# Side-chain changes in a minibinder against a YlxR family protein

The target is a YlxR family protein from Anthocerotibacteraceae, or possibly one domain of it. Its binding site spans strands, loops and a helix, and mixes many arginines and lysines with nonpolar side chains.

Target sequence: MTQAPHVAENLRICLACRRKSGRDEFWRVVRVWPSHEVQLDQGMGRSAYLCPNASCLKQAQRKDRLAKVLKARVPPEVYAALWTRLQVKGQGTSAQVDRRRTDEISTNL

Starting 74-residue minibinder: QPKKILVDETDYYSLYAYEEDGSIYFEINYSDGDSNWYYIDLEDIPKNMSKEEFIDMFDEDTYKYFITFLKKLQ

In silico complex, binder last:
Amino acid sequence: MTQAPHVAENLRICLACRRKSGRDEFWRVVRVWPSHEVQLDQGMGRSAYLCPNASCLKQAQRKDRLAKVLKARVPPEVYAALWTRLQVKGQGTSAQVDRRRTDEISTNL
Amino acid sequence: QPKKILVDETDYYSLYAYEEDGSIYFEINYSDGDSNWYYIDLEDIPKNMSKEEFIDMFDEDTYKYFITFLKKLQ
């Protein structure tokens, strides 16, 4: 697929620090319809954006701002995933991450 | 810079909306000086979405703000 000939800037504002930048430079956190659960990146629903750095993530966690604007609890797993992203990004070299060995998600069958 | 449109106001807050590159930004400014904000993405809203579906996806207040915003945008 080729990219479109015209690309909008798609600016967003970080919920923690008010920095304005392109949407793709932020993490998106969304309360997904129809389940109303909070998840990262994909989903239709009320959403907010965060700079991908420790300062903004800490501020958002400490002040509970995501839960307030999304009108939903933010699971600890969502924060854990964001912290993991920072560890990989901050090292400059990505290692392959083995994610196949988790059993905590198989309760819904 | 996009023009913010006032879509709700009481003694306790003012609420503005504006379109930001395919989404709508809602900013709530409280009388104590605090503020909060969130987005809805226009591409997530089908052309034939019912009021009830919109409210379930977001909430009733966001529906009201969205409709007010669209009317004032014209």
């Amino acid at each position: 697929m080729t990219q479109a000939p015209h690309v909008a800037e798609n600016l967003r504002i970080c919920l923690a620090c008010r920095r304005k930048s392109g949407r793709d430079e932020f993490w998106r956190v969304v309360r997904v319809w129809p389940s109303h659960e909070v998840q990262l990146d994909q989903g239709m629903g009320r959403s907010a954006y965060l700079c991908p750095n420790a300062s903004c993530l800490k501020q958002a966690q400490r002040k509970d701002r995501l839960a307030k604007v999304l009108k939903a609890r933010v699971p600890p797993e969502v924060y854990a995933a964001l912290w993991t992203r920072l560890q990989v990004k901050g090292q400059g070299t990505s290692a392959q991450v083995d994610r196949r060995r988790t059993d905590e998600i198989s309760t819904n069958l | 810079q996009p023009k913010k449109i006032l879509v709700d106001e009481t003694d306790y807050y003012s609420l503005y909306a504006y379109e930001e590159d395919g989404s709508i930004y809602f900013e709530i400014n409280y009388s104590d000086g605090d503020s909060n904000w969130y987005y809805i993405d226009l591409e997530d809203i089908p052309k034939n979405m019912s009021k009830e579906e919109f409210i379930d996806m977001f909430d009733e207040d966001t529906y009201k703000y969205f409709i007010t915003f669209l009317k004032k945008l014209q």

All structures and binding effects here are computational predictions, and none is measured.

The binder initially docks through its fourth strand, where Tyr39 pairs with the backbone of target Ser47, and through its first helix and nearby loops. Mutations are always in the binder. Each mutant is compared with the parent, the best design up to that point.

## 1. Glu27Asp/Asp41Arg

Binder Glu27 has no persistent partner, while Asp41 forms a salt bridge with target Arg28. As a result of Glu27Asp/Asp41Arg, much predicted affinity is lost, and the parent stays. No reliable binding arrangement emerges. A positive charge facing target arginines is a plausible cause, although the two mutations are not separated.

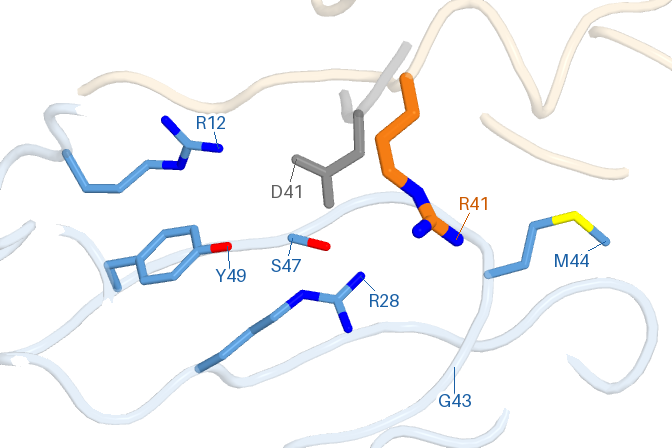
Asp41Arg near target Arg12, Arg28 and Tyr49, with the old side chain gray, the new one orange and target residues blue. Throughout, dashed lines are the polar contacts of just the one model drawn; the text goes by what most predictions agree on, which may be fewer bonds.

## 2. Asp41Glu

The acid that pairs with target Arg28 is lengthened by one methylene. The model indicates greatly improved binding, and Asp41Glu becomes the parent. Glu41 trades that salt bridge for a hydrogen bond to target Tyr49. The binder also moves, letting its Asp61 pair with target Lys71 and its Thr62 hydrogen-bond to target Arg46. The gain may owe more to this repositioning than to the local bond.

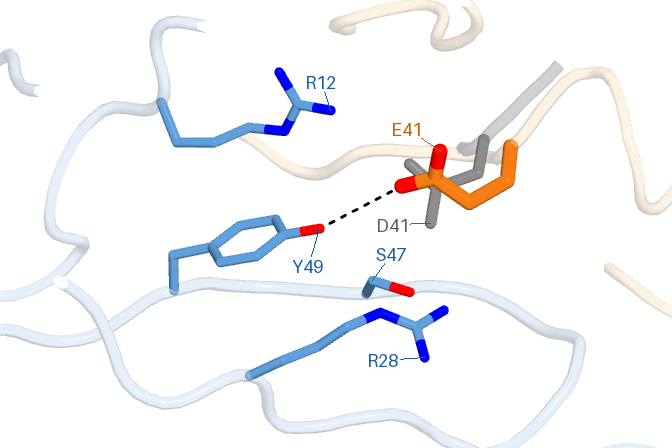
Asp41Glu with target Arg12, Arg28, Ser47 and Tyr49.

## 3. Tyr25Glu/Asp61Ser

Binder Tyr25 rests against target Ile13, and Asp61 pairs with target Lys71. The Tyr25Glu/Asp61Ser variant is predicted to bind far less strongly and is dropped. It cannot be placed on the target with confidence. Putting a charge beside nonpolar isoleucine and removing a salt bridge could each contribute.

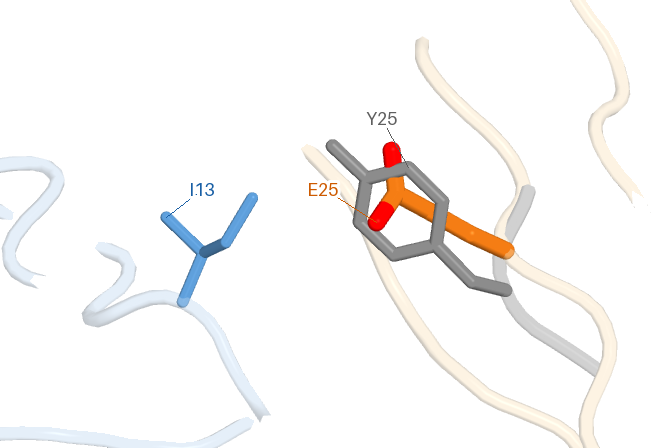
Tyr25Glu beside target Ile13.

## 4. Ser23Tyr/Asn36Ser

Binder Ser23 grazes target Arg12, while Asn36 hydrogen-bonds to target Arg65 and touches Val69. If Ser23Tyr/Asn36Ser is made, binding is expected to be much poorer, so the parent is kept. The binder is displaced, with Tyr23 against target Lys68 and Ser36 against target Tyr49, and binder Asp21 leaves target Asn10. Either the added bulk or the loss of the amide may unsettle the original fit.

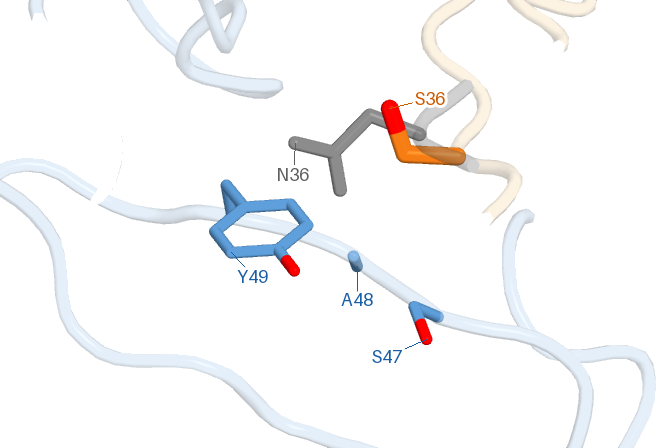
Asn36Ser near target Ser47, Ala48 and Tyr49, with the old binder overlaid on the new pose.

## 5. Asn36Asp/Asp44Glu

Binder Asn36 contacts target Arg65 and Val69, and Asp44 lies against target Met44. The Asn36Asp/Asp44Glu substitution reduces predicted affinity and is not retained. Yet Asp36 forms salt bridges with target Arg65 and Lys68, and Glu44 reaches target Arg28 and the Gly45 backbone. These contacts do not explain the decline, though exposed charge pairs often repay little of the cost of shedding water.

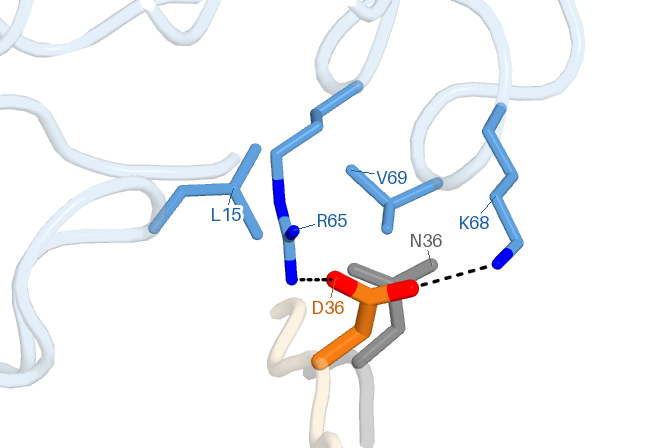
Asn36Asp with target Leu15, Arg65, Lys68 and Val69.

## 6. Glu41Tyr/Asp56Phe

Binder Glu41 hydrogen-bonds to target Tyr49, and Asp56 to target Trp33 and, through its backbone, His36. Glu41Tyr/Asp56Phe amounts to a large downgrade in modelled binding and is discarded. Tyr41 lies against target Arg12, Ser47 and Tyr49, and Phe56 against target Trp33, Pro34 and His36. However, the binder slides, losing its Asp21 contacts with target Asn10 and its Asp34 salt bridge with target Arg65. Ring contacts apparently do not make up for the polar ones lost.

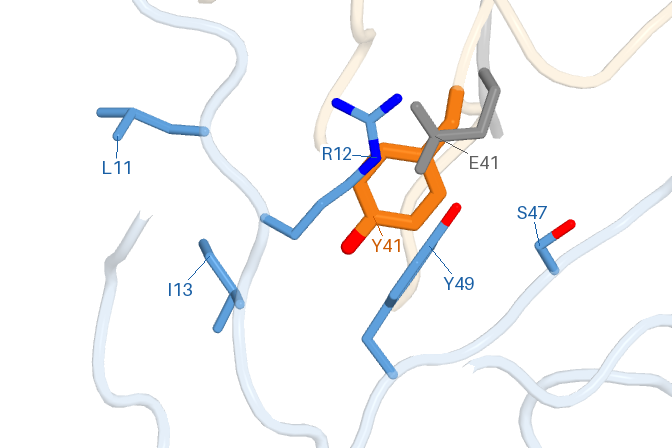
Glu41Tyr near target Arg12, Ser47 and Tyr49, with the old binder overlaid on the new pose.

## 7. Tyr25Phe/Asp56Gln

Binder Tyr25 covers target Ile13, while Asp56 bonds to target Trp33 and His36. With Tyr25Phe/Asp56Gln, predicted affinity is gained, and this mutant becomes the parent. Phe25 stays on the isoleucine, and Gln56 keeps only the backbone bond to target His36. Binder Glu41 gains a salt bridge with target Arg23. A ring without a hydroxyl may suit the nonpolar patch better, but neither mutation can be credited alone.

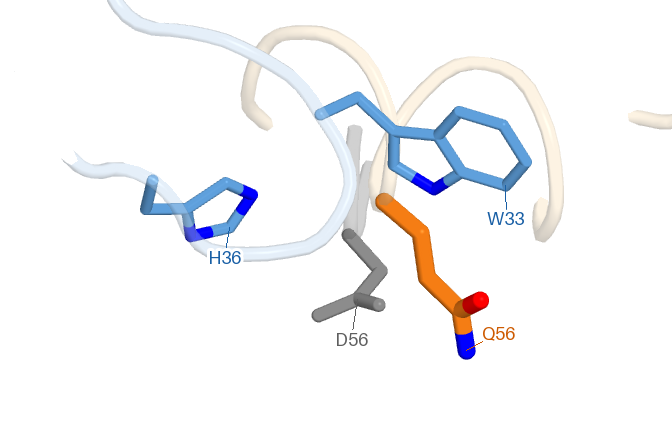
Asp56Gln with target Trp33 and His36.

## 8. Phe25Tyr/Gln56Ser

Binder Phe25 contacts target Ile13, and the Gln56 backbone bonds to target His36. The model indicates impaired binding for Phe25Tyr/Gln56Ser, leaving the parent in place. Tyr25 still meets target Ile13, and Ser56 restores a hydrogen bond to target Trp33. Recovering that bond is evidently insufficient, and the returning hydroxyl at position 25 may carry a cost.

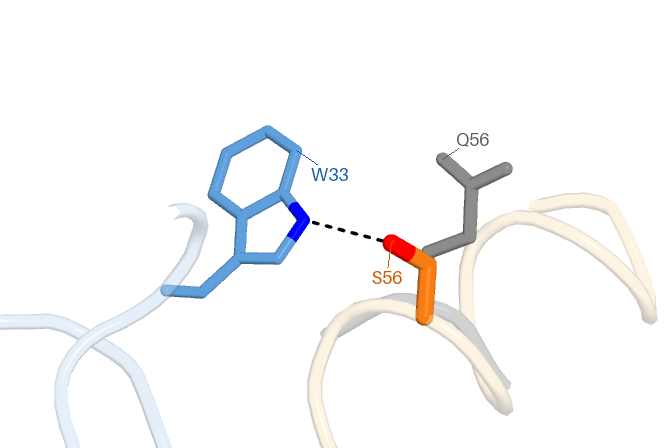
Gln56Ser beside target Trp33.

## 9. Phe25Tyr/Leu73Arg

Binder Phe25 sits on target Ile13, whereas Leu73, in the second helix, has no lasting target contact. The Phe25Tyr/Leu73Arg variant is predicted to bind less strongly and is set aside. Tyr25 keeps the contact, and Arg73 finds none. The Phe25Tyr shared with mutant 8 points toward a preference for phenylalanine, although Arg73 could affect the binder's fold or net charge.

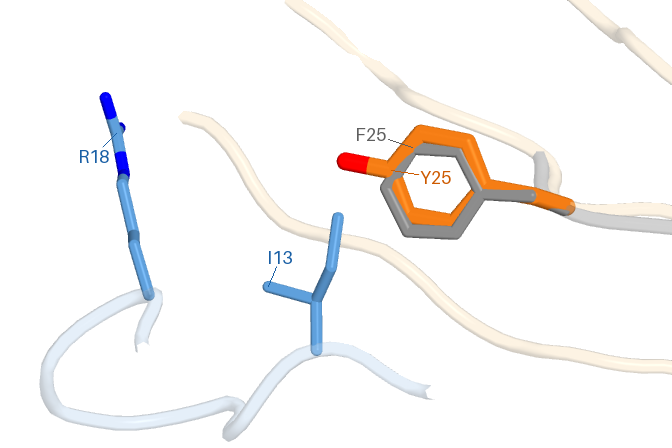
Phe25Tyr with target Ile13 and Arg18.

## 10. Glu20Arg/Asp44Phe

Binder Glu20 forms a salt bridge with target Lys20, and Asp44 touches target Met44. If Glu20Arg/Asp44Phe is made, binding is expected to be far poorer, and the parent stands. Arg20 touches target Leu11 but places a like charge near the lysine, while Phe44 gains no new partner. Binder Glu27 also loses a salt bridge with target Arg18. Removing two acids and adding a base probably suits this positive surface badly.

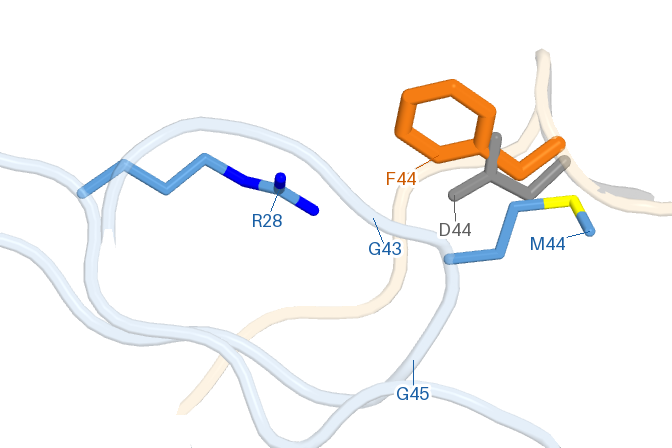
Asp44Phe near target Arg28, Met44 and Gly45.

## 11. Thr62Ser

In this parent, binder Thr62 only brushes target Arg46. The Thr62Ser substitution reduces predicted affinity and is not kept. Ser62 makes the same marginal contact, so the interface offers no clear explanation. The missing methyl group may help position the start of the second helix.

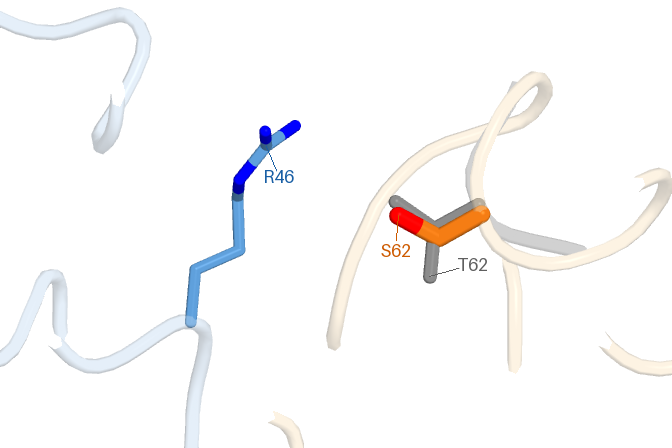
Thr62Ser beside target Arg46.

## 12. Phe58Tyr

Binder Phe58 lies against target Gly45, and its backbone bonds to target Arg31. Phe58Tyr is a downgrade in modelled binding, so phenylalanine remains. Tyr58 preserves both contacts and also touches target Arg46, while binder Asp21 loses a backbone bond to target Arg12. The added hydroxyl gains no hydrogen bond to the target and may be awkward to accommodate.

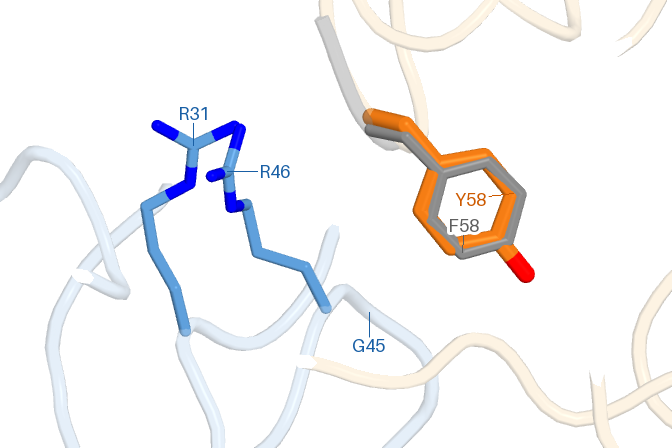
Phe58Tyr near target Arg31, Gly45 and Arg46, with the old binder overlaid on the new pose.

## 13. Tyr38Ala/Phe58Lys/Thr62Ile

Binder Tyr38 leans on target Arg46, Thr62 brushes it, and Phe58 contacts target Arg31 and Gly45. As a result of Tyr38Ala/Phe58Lys/Thr62Ile, predicted affinity is lost, and the parent is unchanged. The binder docks differently, with Ala38 just reaching target Leu15 and Val69, and Lys58 and Ile62 disengaged. Losing both rings plausibly removes support around target Gly45 and Arg46.

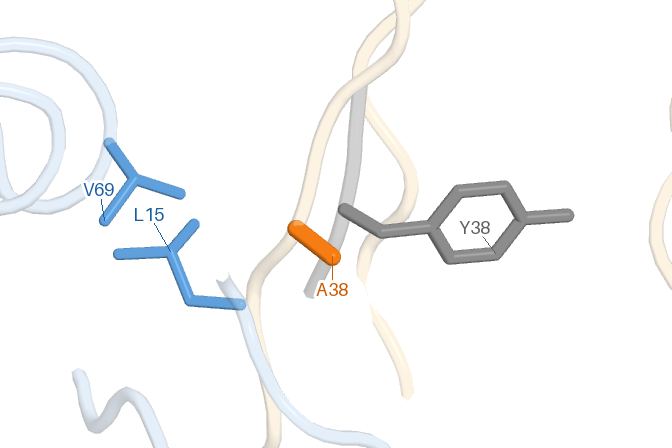
Tyr38Ala near target Leu15 and Val69, with the old binder overlaid on the new pose.

## 14. Asp21Glu/Phe25Lys/Glu41Ala

Binder Asp21 contacts target Asn10, Leu11 and Arg12, and Phe25 covers target Ile13. Binder Glu41 pairs with target Arg12 and Arg23 and bonds to Tyr49. The model indicates severely impaired binding for the triple mutant, which is dropped. Glu21 approaches the like-charged target Glu9, Lys25 scarcely reaches target Ile13, and Ala41 loses its partners. Any of these could contribute.

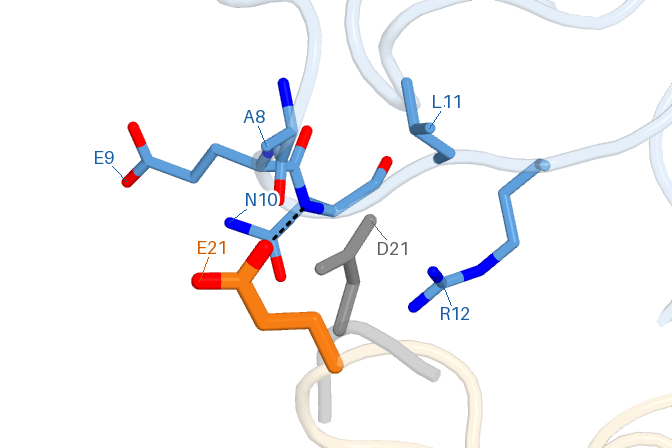
Asp21Glu near target Glu9, Asn10, Leu11 and Arg12.

## 15. Trp37Ile/Glu41Asp/Phe66Tyr

Binder Trp37 spans target Ile13, Cys14, Leu15 and Arg18, bonding to the backbone of the first two. Binder Glu41 engages target Arg12, Arg23 and Tyr49, while Phe66 has no regular partner. The Trp37Ile/Glu41Asp/Phe66Tyr variant is predicted to bind more strongly and becomes the parent.

Ile37 touches target Ile13 and Leu15, Asp41 pairs with target Arg12 and Arg28, and Tyr66 stays off the interface. Binder Ser23, Ser35 and Ile40 gain contacts with target Arg12, Arg18 and Arg46, respectively. The compact isoleucine may let the strand settle better, though its effect is not isolated. Given mutant 2, the preferred acid length at position 41 may depend on its surroundings.

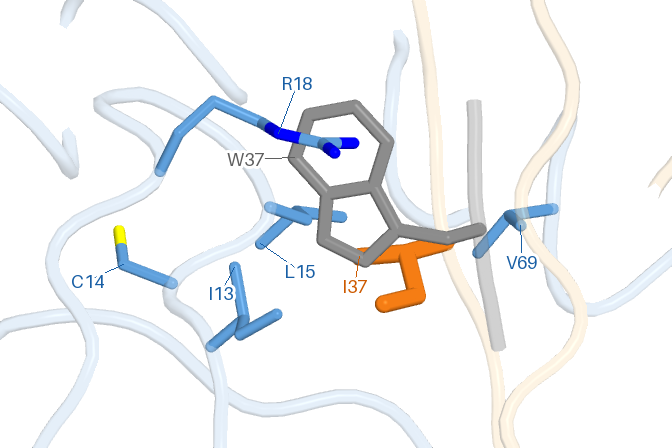
Trp37Ile with target Ile13, Cys14, Leu15 and Arg18.

## 16. Ser23Asp

Binder Ser23 now hydrogen-bonds to target Arg12. If Ser23Asp is made, binding is expected to be much poorer, so serine stays. Asp23 forms a salt bridge with that arginine, but binder Asp21 loses its bond to the target Leu11 backbone, and binder Ile40 leaves target Arg46. As with tyrosine in mutant 4, a larger side chain here may disturb the neighboring loop.

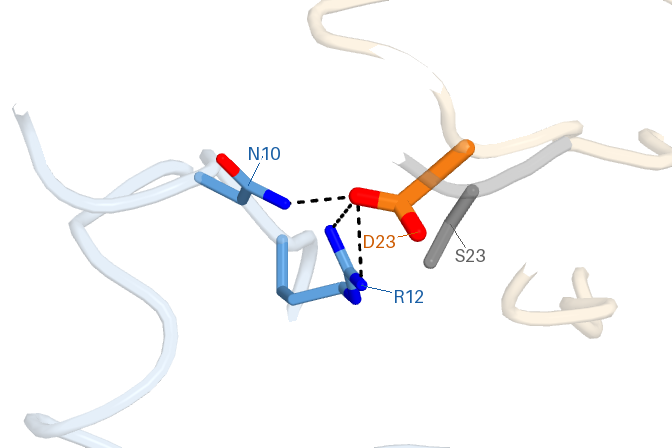
Ser23Asp with target Asn10 and Arg12.

## 17. Tyr38His

Binder Tyr38 lies against target Arg46 and Val69. The Tyr38His substitution sharply reduces predicted affinity and is not retained. The binder adopts another orientation, in which His38 touches target Ile13 and hydrogen-bonds to target Arg18. The smaller, more polar ring probably cannot span the original pair, suggesting that tyrosine holds the strand in place.

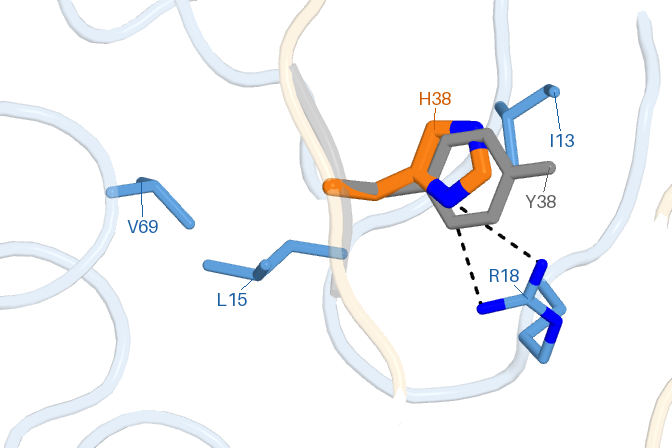
Tyr38His near target Ile13, Leu15, Arg18 and Val69, with the old binder overlaid on the new pose.

## 18. Asn48Asp

Binder Asn48 sits in a loop with no sustained target contact. Asn48Asp is essentially neutral for modelled binding, and the parent is kept. Asp48 likewise finds no partner, so extra negative charge at this distance seems to offer little.

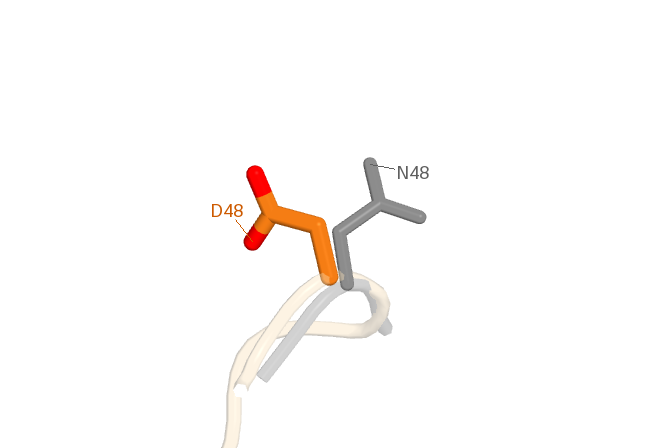
Asn48Asp, with no target residue near enough to be drawn.

## 19. Tyr38Leu/Ile40Glu

Binder Tyr38 and Ile40 both contact target Arg46, and Tyr38 also meets target Val69. As a result of Tyr38Leu/Ile40Glu, much predicted affinity is lost, and the parent stays. Leu38 keeps only the valine contact, and Glu40 forms no salt bridge. Binder Asp21 also leaves target Asn10 and Leu11. The target's Arg46 appears to favor side chains lying along it over an additional acid here.

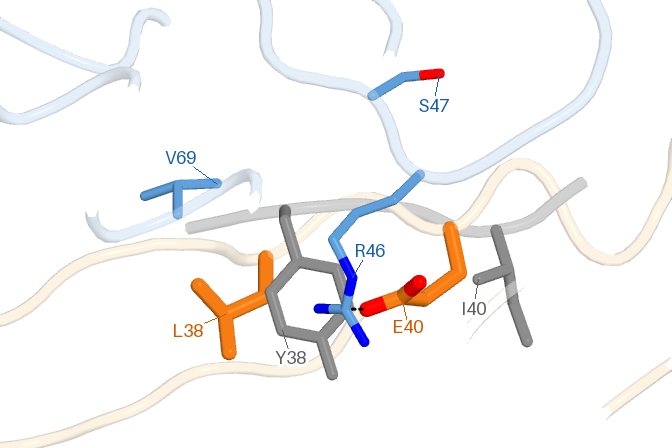
Tyr38Leu and Ile40Glu with target Arg46, Ser47 and Val69.

## Final design and target preferences

The best design is mutant 15, which has a confidently modelled interface and is predicted to bind far better than the start. It carries Tyr25Phe, Trp37Ile, Asp56Gln and Phe66Tyr, with position 41 back to aspartate.

Final sequence: QPKKILVDETDYYSLYAYEEDGSIFFEINYSDGDSNIYYIDLEDIPKNMSKEEFIQMFDEDTYKYYITFLKKLQ

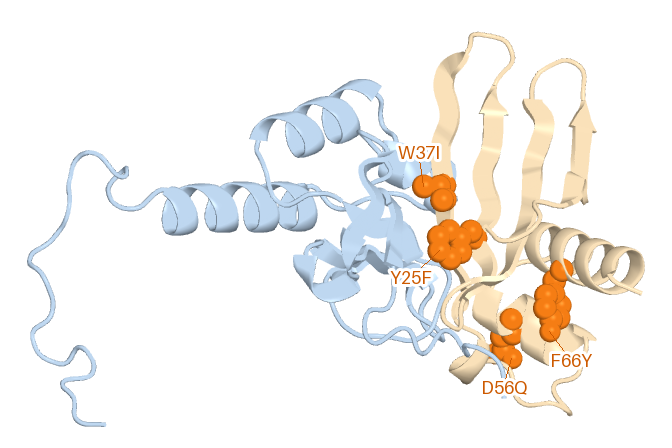
The final complex, with the target pale blue, the binder pale orange and side chains that differ from the start as orange spheres.

The predictions favor a binder whose fourth strand pairs with target Ser47 through Tyr39, flanked by nonpolar and aromatic side chains. Binder Phe25 and Ile37 cover target Ile13, with Ile37 also reaching Leu15, although neither change is tested alone. Binder Tyr38, Ile40 and Phe58 surround target Arg46. Single mutations support tyrosine over histidine at 38, phenylalanine over tyrosine at 58 and threonine over serine at 62.

Around this core, the predictions favor well-placed acids. Binder position 41 takes aspartate or glutamate near target Arg12, while binder Glu20, Asp34, Asp59 and Asp61 meet target Lys20, Arg65, Arg46 and Lys71, respectively. Small, neutral Ser23 suits target Arg12, beside the Asp21 loop that holds target Asn10 and Leu11.

The predictions disfavor mutants that put basic residues at binder positions 20 or 41, charges at 25, or smaller side chains at 38. Acids added simply because an arginine is near are also best avoided, since mutants with new ones at 23, 36 or 40 all lose predicted affinity, even when a salt bridge forms.